Shaping a nanobody for a Paenibacillus zinc finger protein

The target, a YgiT-type zinc finger domain-containing protein from Paenibacillus: MDTPCNCGQIKSLGFRTIIHGKTIKIKGVPVWECEQCGLYELFPCIKQDVCELLAELKEENKASVSFSEYNELAAVMYEVYKETRFQENNAEVYLMEVESRCKERINLLLDVYGYAKQNEDHKWMKQLMTRLSQLTFTPAETT

The starting nanobody: QVQLQESGGGLVQPGGSLRLSCAASGTIASDSILGWYRQAPGKERELVASIDEEGLALYAESVEGRFTISRDNVKNTLYLQMNSLKPEDTAMYYCRDFKSGSWGQGTQVTVSS

The predicted pose of the binder on its target:
Amino acid sequence: MDTPCNCGQIKSLGFRTIIHGKTIKIKGVPVWECEQCGLYELFPCIKQDVCELLAELKEENKASVSFSEYNELAAVMYEVYKETRFQENNAEVYLMEVESRCKERINLLLDVYGYAKQNEDHKWMKQLMTRLSQLTFTPAETT
Amino acid sequence: QVQLQESGGGLVQPGGSLRLSCAASGTIASDSILGWYRQAPGKERELVASIDEEGLALYAESVEGRFTISRDNVKNTLYLQMNSLKPEDTAMYYCRDFKSGSWGQGTQVTVSS
Repeated sequence: MDTPCNCGQIKSLGFRTIIHGKTIKIKGVPVWECEQCGLYELFPCIKQDVCELLAELKEENKASVSFSEYNELAAVMYEVYKETRFQENNAEVYLMEVESRCKERINLLLDVYGYAKQNEDHKWMKQLMTRLSQLTFTPAETT
Repeated sequence: QVQLQESGGGLVQPGGSLRLSCAASGTIASDSILGWYRQAPGKERELVASIDEEGLALYAESVEGRFTISRDNVKNTLYLQMNSLKPEDTAMYYCRDFKSGSWGQGTQVTVSS
């Protein structure tokens, strides 16, 4: 999947650390980045979650977190990204695998939701729905 | 595979009501959750309501008390009753079958004075 950069090159998938005020770091944030000019942009579907996490970290005075612990799609994307066969810059194959892994993750979370419901754990059910709601990946809608 | 088709959107004044429908063709897995998302211009899609196979509903805080999600398993149809509509409810509304990952094409809701 190609995302053009203003410099005329094609942006590729990458993961960046977002730094706010030199003290707050959010690691593992998926981005479209241009290796030629160094510009990057956040994936649209996770942008609001990054903003909300920054506000939470500032309020709690935490210094550093991994974004994958906060956003389920970012977690799936990072897990796929670490596998050697997807590091060959074939973005189409990578994104197809992300879609497949999202379906697997949804199935797992639905099973866990069933357990939470059996135990009448409504707080856990809401947390699981948040995680499920984040798995919106469709390649045509992530650009 | 599941195909979804939304309908029932339109233009309405603040305080008004609309009822959205989502007709499903094909088989919805028995352990799947159905949901309504919305996307305002320039914003990300957000889940507004979900309903599981037994009818247990969960709502986003922004719509709780005003929207009601329901499903009719005989007609294989998902509904969203939207009351006390506000301009900030203006968005394209999508239904989703979580397990298949299928989305509808969306139906526009516009709330303006």

The site is mostly helical, with the target's greasy Leu110, Tyr113, Met129 and Leu132 bordered by Lys117, Lys126 and a loop carrying Thr136. Numbering is sequential along each chain, not by antibody convention. Structures and outcomes alike come from computer prediction, not from an assay. Each variant is built on, and compared with, the best design so far.

1. Do isoleucine in place of Leu58, which lies against the target's Lys126 and Met129, and glutamine in place of Gly101, which has no steady contact, weaken binding? No, predicted binding is stronger, and both edits carry forward. Ile58 keeps those partners, while Gln101 reaches the target's Ile106 and hydrogen-bonds to Asn107 and the Lys103 backbone. That new foothold probably helps.

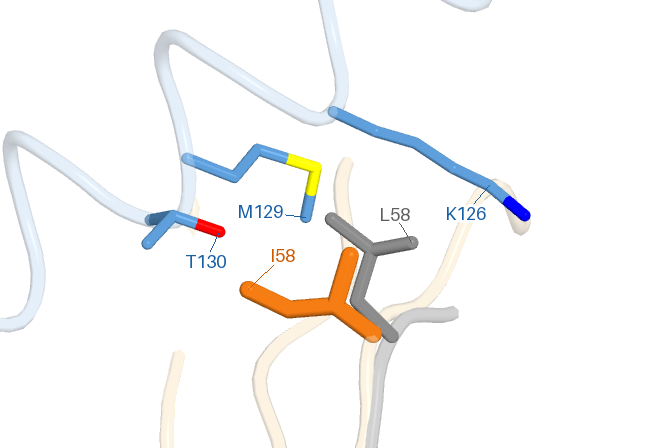
Isoleucine in place of Leu58 near Lys126 and Met129, with the old side chain gray, the new one orange and target residues blue. In every panel, a dashed line is a polar contact in that particular model; a bond that most other predictions lack is treated as absent in the text.

2. Arg96 hydrogen-bonds to the target's Leu135 backbone, and Gln101 to Lys103 and Asn107. What should isoleucine in place of Arg96 and valine in place of Gln101 do? They are expected to diminish binding. The pose shifts, and both touch the target's Thr136, but neither side chain can hydrogen-bond, a likely cost.

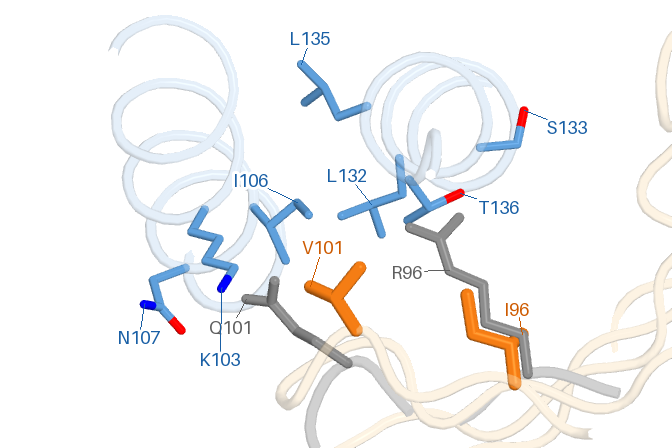
Isoleucine at 96 and valine at 101, with the target's Lys103, Asn107 and Thr136.

3. Are aspartate in place of Glu53, salt-bridged to the target's Lys117, and tyrosine in place of Arg96, bonded to Leu135, enhancing, neutral or detrimental? Enhancing, by prediction, and both carry forward. Asp53 keeps the bridge. Tyr96 rests on the target's Thr136, which also gains a hydrogen bond from the binder's Tyr37 and contact with its Phe98. This aromatic cluster may explain the gain.

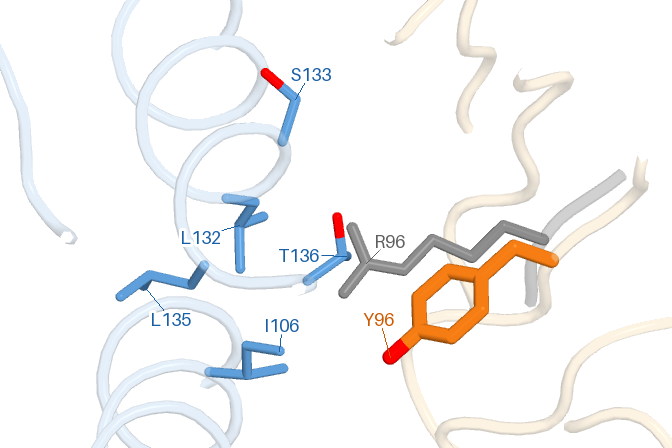
Tyrosine in place of Arg96, with the target's Leu135 and Thr136.

4. Ile51 grazes the target's Met129, while Gln101 bonds to Lys103 and Asn107. Is binding weaker with phenylalanine in place of Ile51 and tyrosine in place of Gln101? Yes, far weaker in the model. The pose shifts and neither ring finds a steady partner, so losing glutamine's foothold is a plausible cause.

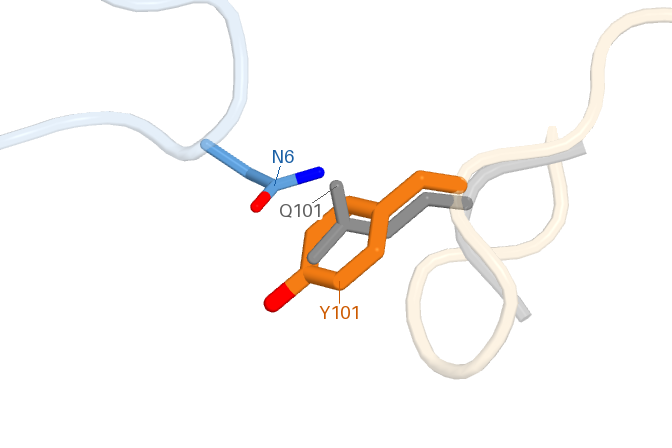
Tyrosine in place of Gln101, with the target's Asn6.

5. What follows from arginine in place of Tyr96, on the target's Thr136, and lysine in place of Phe98, which meets Leu110, Leu132, Ser133 and Thr136? Binding is expected to fall sharply. No reliable pose emerges. The binder carried Arg96 earlier, so suspicion falls on putting lysine's charge against two leucines.

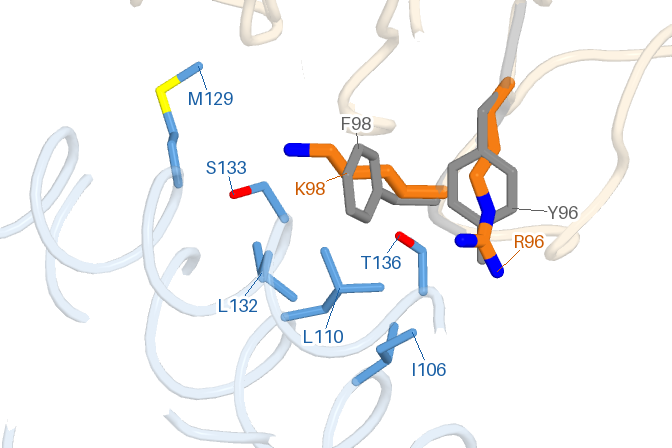
Arginine at 96 and lysine at 98, with the target's Leu110, Leu132 and Thr136.

6. Asp53 pairs with the target's Lys117, and Leu56 leans on Met125 and Lys126. Do lysine in place of Asp53 and valine in place of Leu56 help, hurt or neither? They hurt predicted affinity. The salt bridge disappears, as suits two positive charges, and the shorter valine reaches only Met125. Either loss could matter.

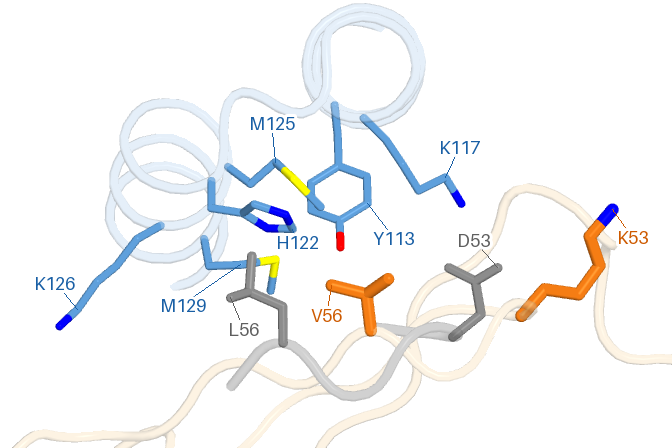
Lysine at 53 and valine at 56, with the target's Lys117, Met125 and Lys126.

7. Do threonine in place of Ile51, which grazes the target's Met129, and threonine in place of Asp52, hydrogen-bonded to Tyr113, weaken the binder? No, predicted binding is about equivalent, and the edits are not kept. Thr51 stays marginal. Thr52 loses the bond but lies against Tyr113 and Met129, perhaps compensating.

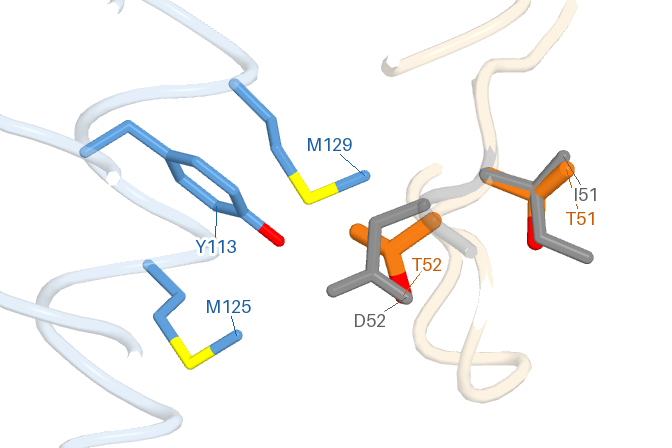
Threonines at 51 and 52, with the target's Tyr113 and Met129.

8. What is the effect of asparagine in place of Asp53, paired with the target's Lys117, and isoleucine in place of Leu56, on Met125 and Lys126? Little change is expected, so neither is kept. Asn53 hydrogen-bonds to Lys117, and the binder's Asp52 takes over the salt bridge. Ile56 trades the target's Met125 for His122. The exchanges seem to balance.

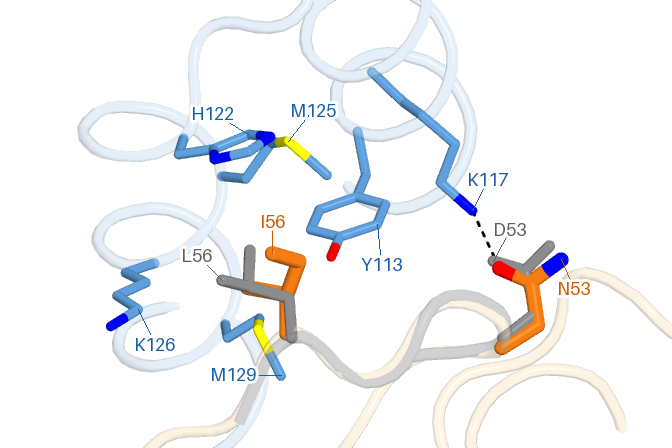
Asparagine at 53 and isoleucine at 56, with the target's Lys117, His122 and Lys126.

9. Ile33 sits against the target's Tyr113 and Met129, and Tyr96 against Thr136. How do alanine in place of Ile33 and aspartate in place of Tyr96 rate? Strongly detrimental in the prediction. The model cannot place the binder with confidence, possibly because both edits remove nonpolar surface.

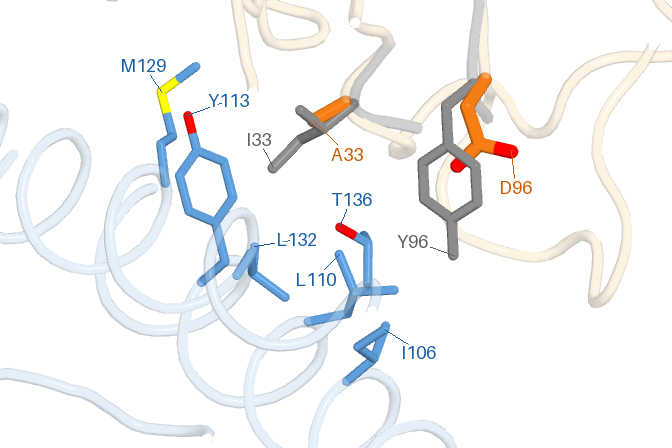
Alanine at 33 and aspartate at 96, with the target's Tyr113, Met129 and Thr136.

10. Is binding weaker with phenylalanine in place of Ile33, on the target's Tyr113 and Met129, and arginine in place of Ser50, which just brushes Met129? Yes, it is predicted to be much weaker. There is no dependable pose to inspect, but two larger side chains may crowd the methionine.

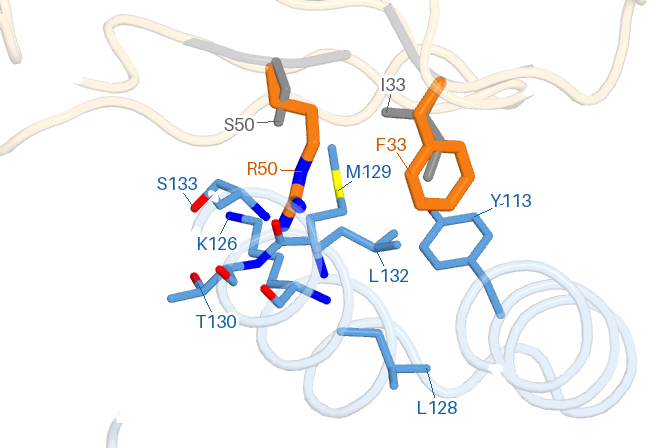
Phenylalanine at 33 and arginine at 50, with the target's Tyr113 and Met129.

11. Asp52 bonds to the target's Tyr113, and Ile58 spans Lys126, Met129 and Thr130. What should asparagine in place of Asp52 and valine in place of Ile58 do? They are expected to diminish binding greatly. These edits remove only a charge and a methyl group, yet the pose becomes uncertain, leaving no contacts to explain why.

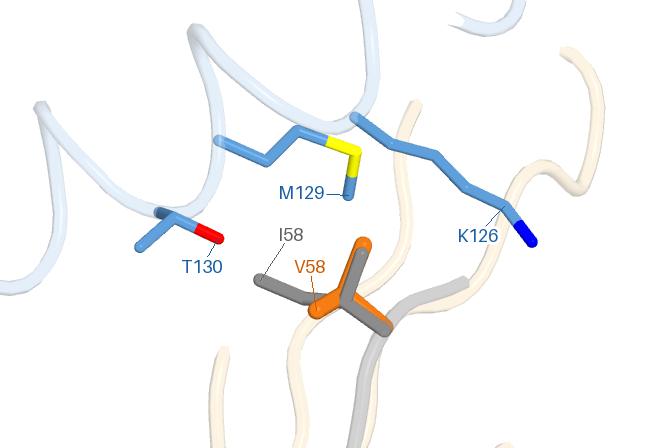
Valine in place of Ile58, with the target's Lys126, Met129 and Thr130.

12. Are asparagine in place of Asp52, bonded to the target's Tyr113, and histidine in place of Phe98, on Leu110 and Leu132, a gain, a loss or neither? A large predicted loss. The binder docks differently, with Asn52 at the target's Tyr40 and His98 at Cys37 through Leu39. Both edits may loosen its hold on the original site.

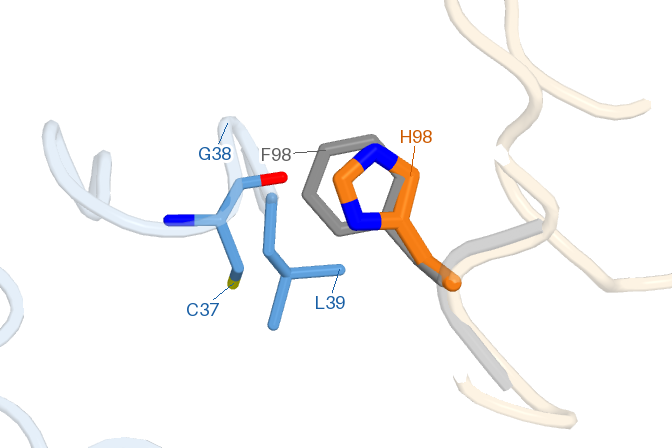
Histidine in place of Phe98, with the target's Cys37, Gly38 and Leu39.

13. Ile33 and Asp52 both touch the target's Tyr113. Do glutamate in place of Ile33 and glutamate in place of Asp52 weaken binding? Yes, severely, the model predicts. It finds no convincing pose. A charge at 33 would face largely nonpolar surface, and the longer acid at 52 may fit poorly.

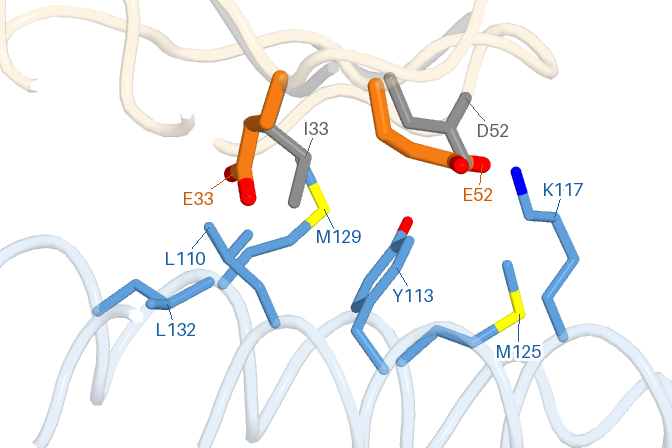
Glutamates at 33 and 52, with the target's Tyr113, Lys117 and Met129.

14. What comes of arginine in place of Tyr96, on the target's Thr136, and histidine in place of Phe98, against Leu110 and Leu132? Binding is expected to decline. Both make only glancing contact, and the binder's Tyr37 loses its hydrogen bonds to the target's Ser133 and Thr136. Variant 5 differs only by lysine at 98 and fares worse, suggesting that histidine's ring partly substitutes for phenylalanine's.

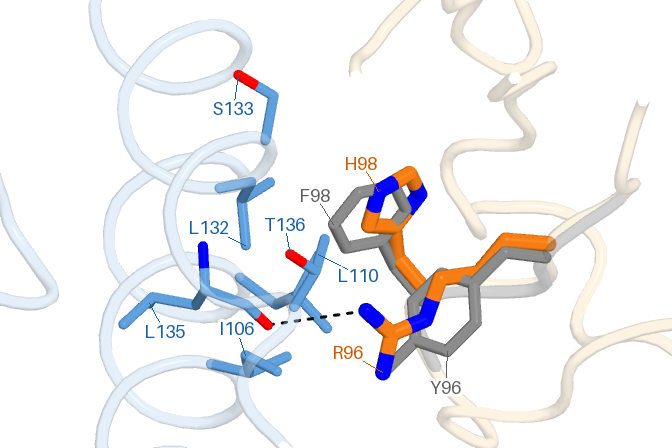
Arginine at 96 and histidine at 98, with the target's Leu110, Leu132 and Thr136.

15. Ser50 skims the target's Met129, and Asp52 bonds to Tyr113. How would you class threonine in place of Ser50 with asparagine in place of Asp52? Very detrimental to modelled affinity. The binder relocates, putting both near the target's Tyr40. Every Asn52 variant has fared badly, though charge alone cannot explain it, since neutral threonine was tolerated there.

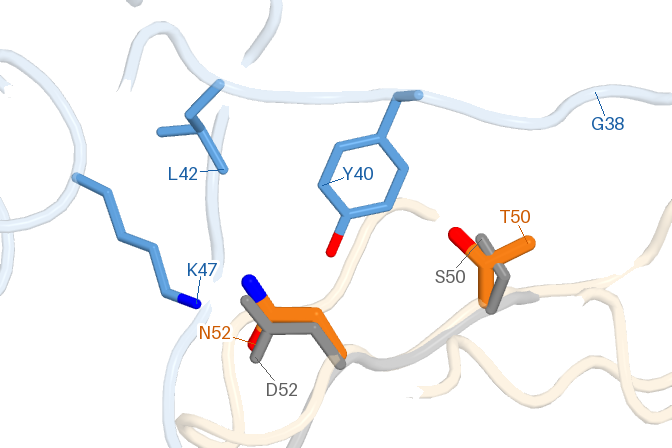
Threonine at 50 and asparagine at 52, with the target's Tyr40, Leu42 and Lys47.

16. Do asparagine in place of Asp31, at the fringe of the target's Lys117, and arginine in place of Ile58, on Lys126, Met129 and Thr130, weaken binding? Yes, by a wide predicted margin. No pose is trustworthy, but arginine would bring positive charge beside Lys126 and disturb a nonpolar contact.

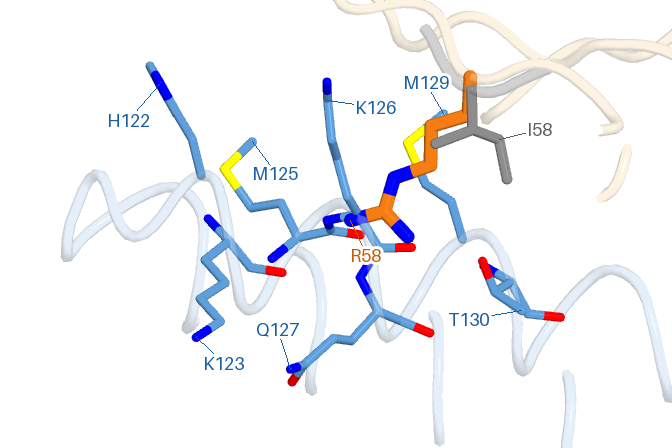
Arginine in place of Ile58, with the target's Lys126, Met129 and Thr130.

17. Ile33 meets the target's Tyr113 and Met129, while Leu56 meets Met125 and Lys126. What do valine in place of Ile33 and lysine in place of Leu56 do? Binding is expected to drop steeply. The binder's placement is unresolved. Valine may leave a gap, and the new lysine may repel Lys126.

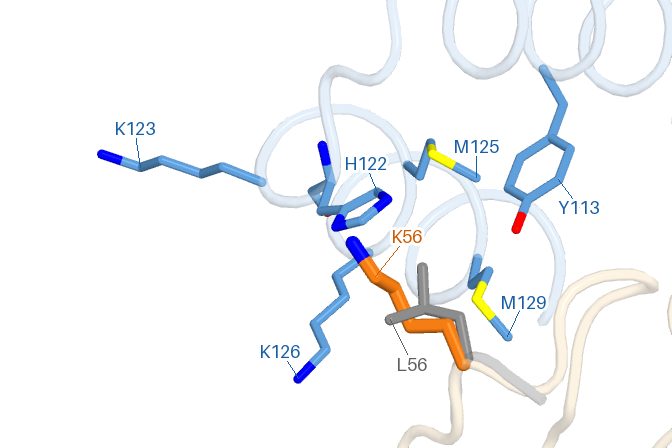
Lysine in place of Leu56, with the target's Met125 and Lys126.

18. Are tyrosine in place of Ile33, on the target's Tyr113 and Met129, and tryptophan in place of Gln101, bonded to Lys103 and Asn107, helpful, neutral or harmful? Very harmful, as computed. Tyr33 trades Met129 for the target's Leu110, and Trp101 touches Lys103 and Ile106 without hydrogen bonds. Bulk apparently cannot replace those interactions.

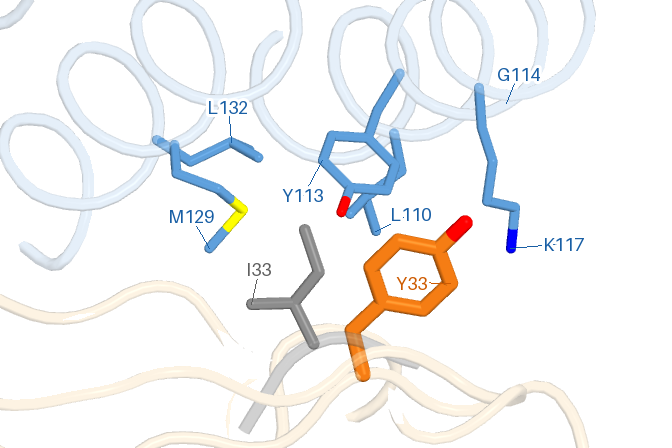
Tyrosine in place of Ile33, with the target's Leu110, Tyr113 and Met129.

The best design overall is variant 3, with Asp53, Ile58, Tyr96 and Gln101. It has a confidently modelled interface and is predicted to bind far better than the start: QVQLQESGGGLVQPGGSLRLSCAASGTIASDSILGWYRQAPGKERELVASIDDEGLAIYAESVEGRFTISRDNVKNTLYLQMNSLKPEDTAMYYCYDFKSQSWGQGTQVTVSS

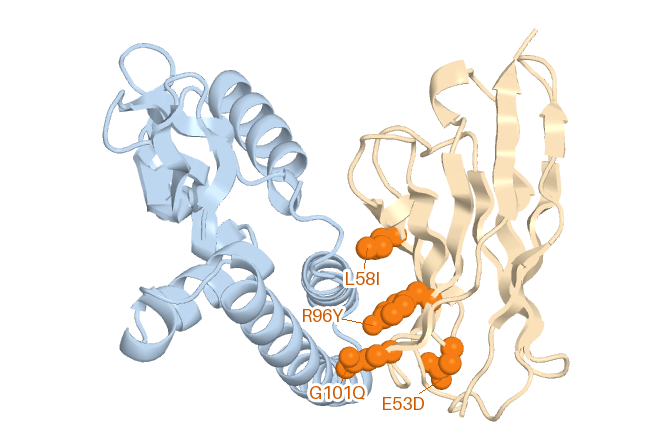
The final complex, with the target pale blue, the binder pale orange and the changed side chains as orange spheres.

So what does this target want? Edits came in pairs, so preferences at single positions are inferences. The predictions favor nonpolar side chains over the helices: Ile33 on the target's Tyr113 and Met129, leucine or isoleucine at 56 and Ile58 beside its Lys126, and Phe98 on its Leu110 and Leu132. Around the target's Thr136, they favor Tyr96 alongside the binder's framework Tyr37 and Trp103.

At the edges, they favor polar partners: Gln101 for the target's Lys103 and Asn107, an acid or asparagine at 53 for Lys117, and aspartate or threonine at 52 for Tyr113. They disfavor positive charges near the target's lysines, charges on its greasy patch, asparagine at 52, and replacing Ile33 or Gln101.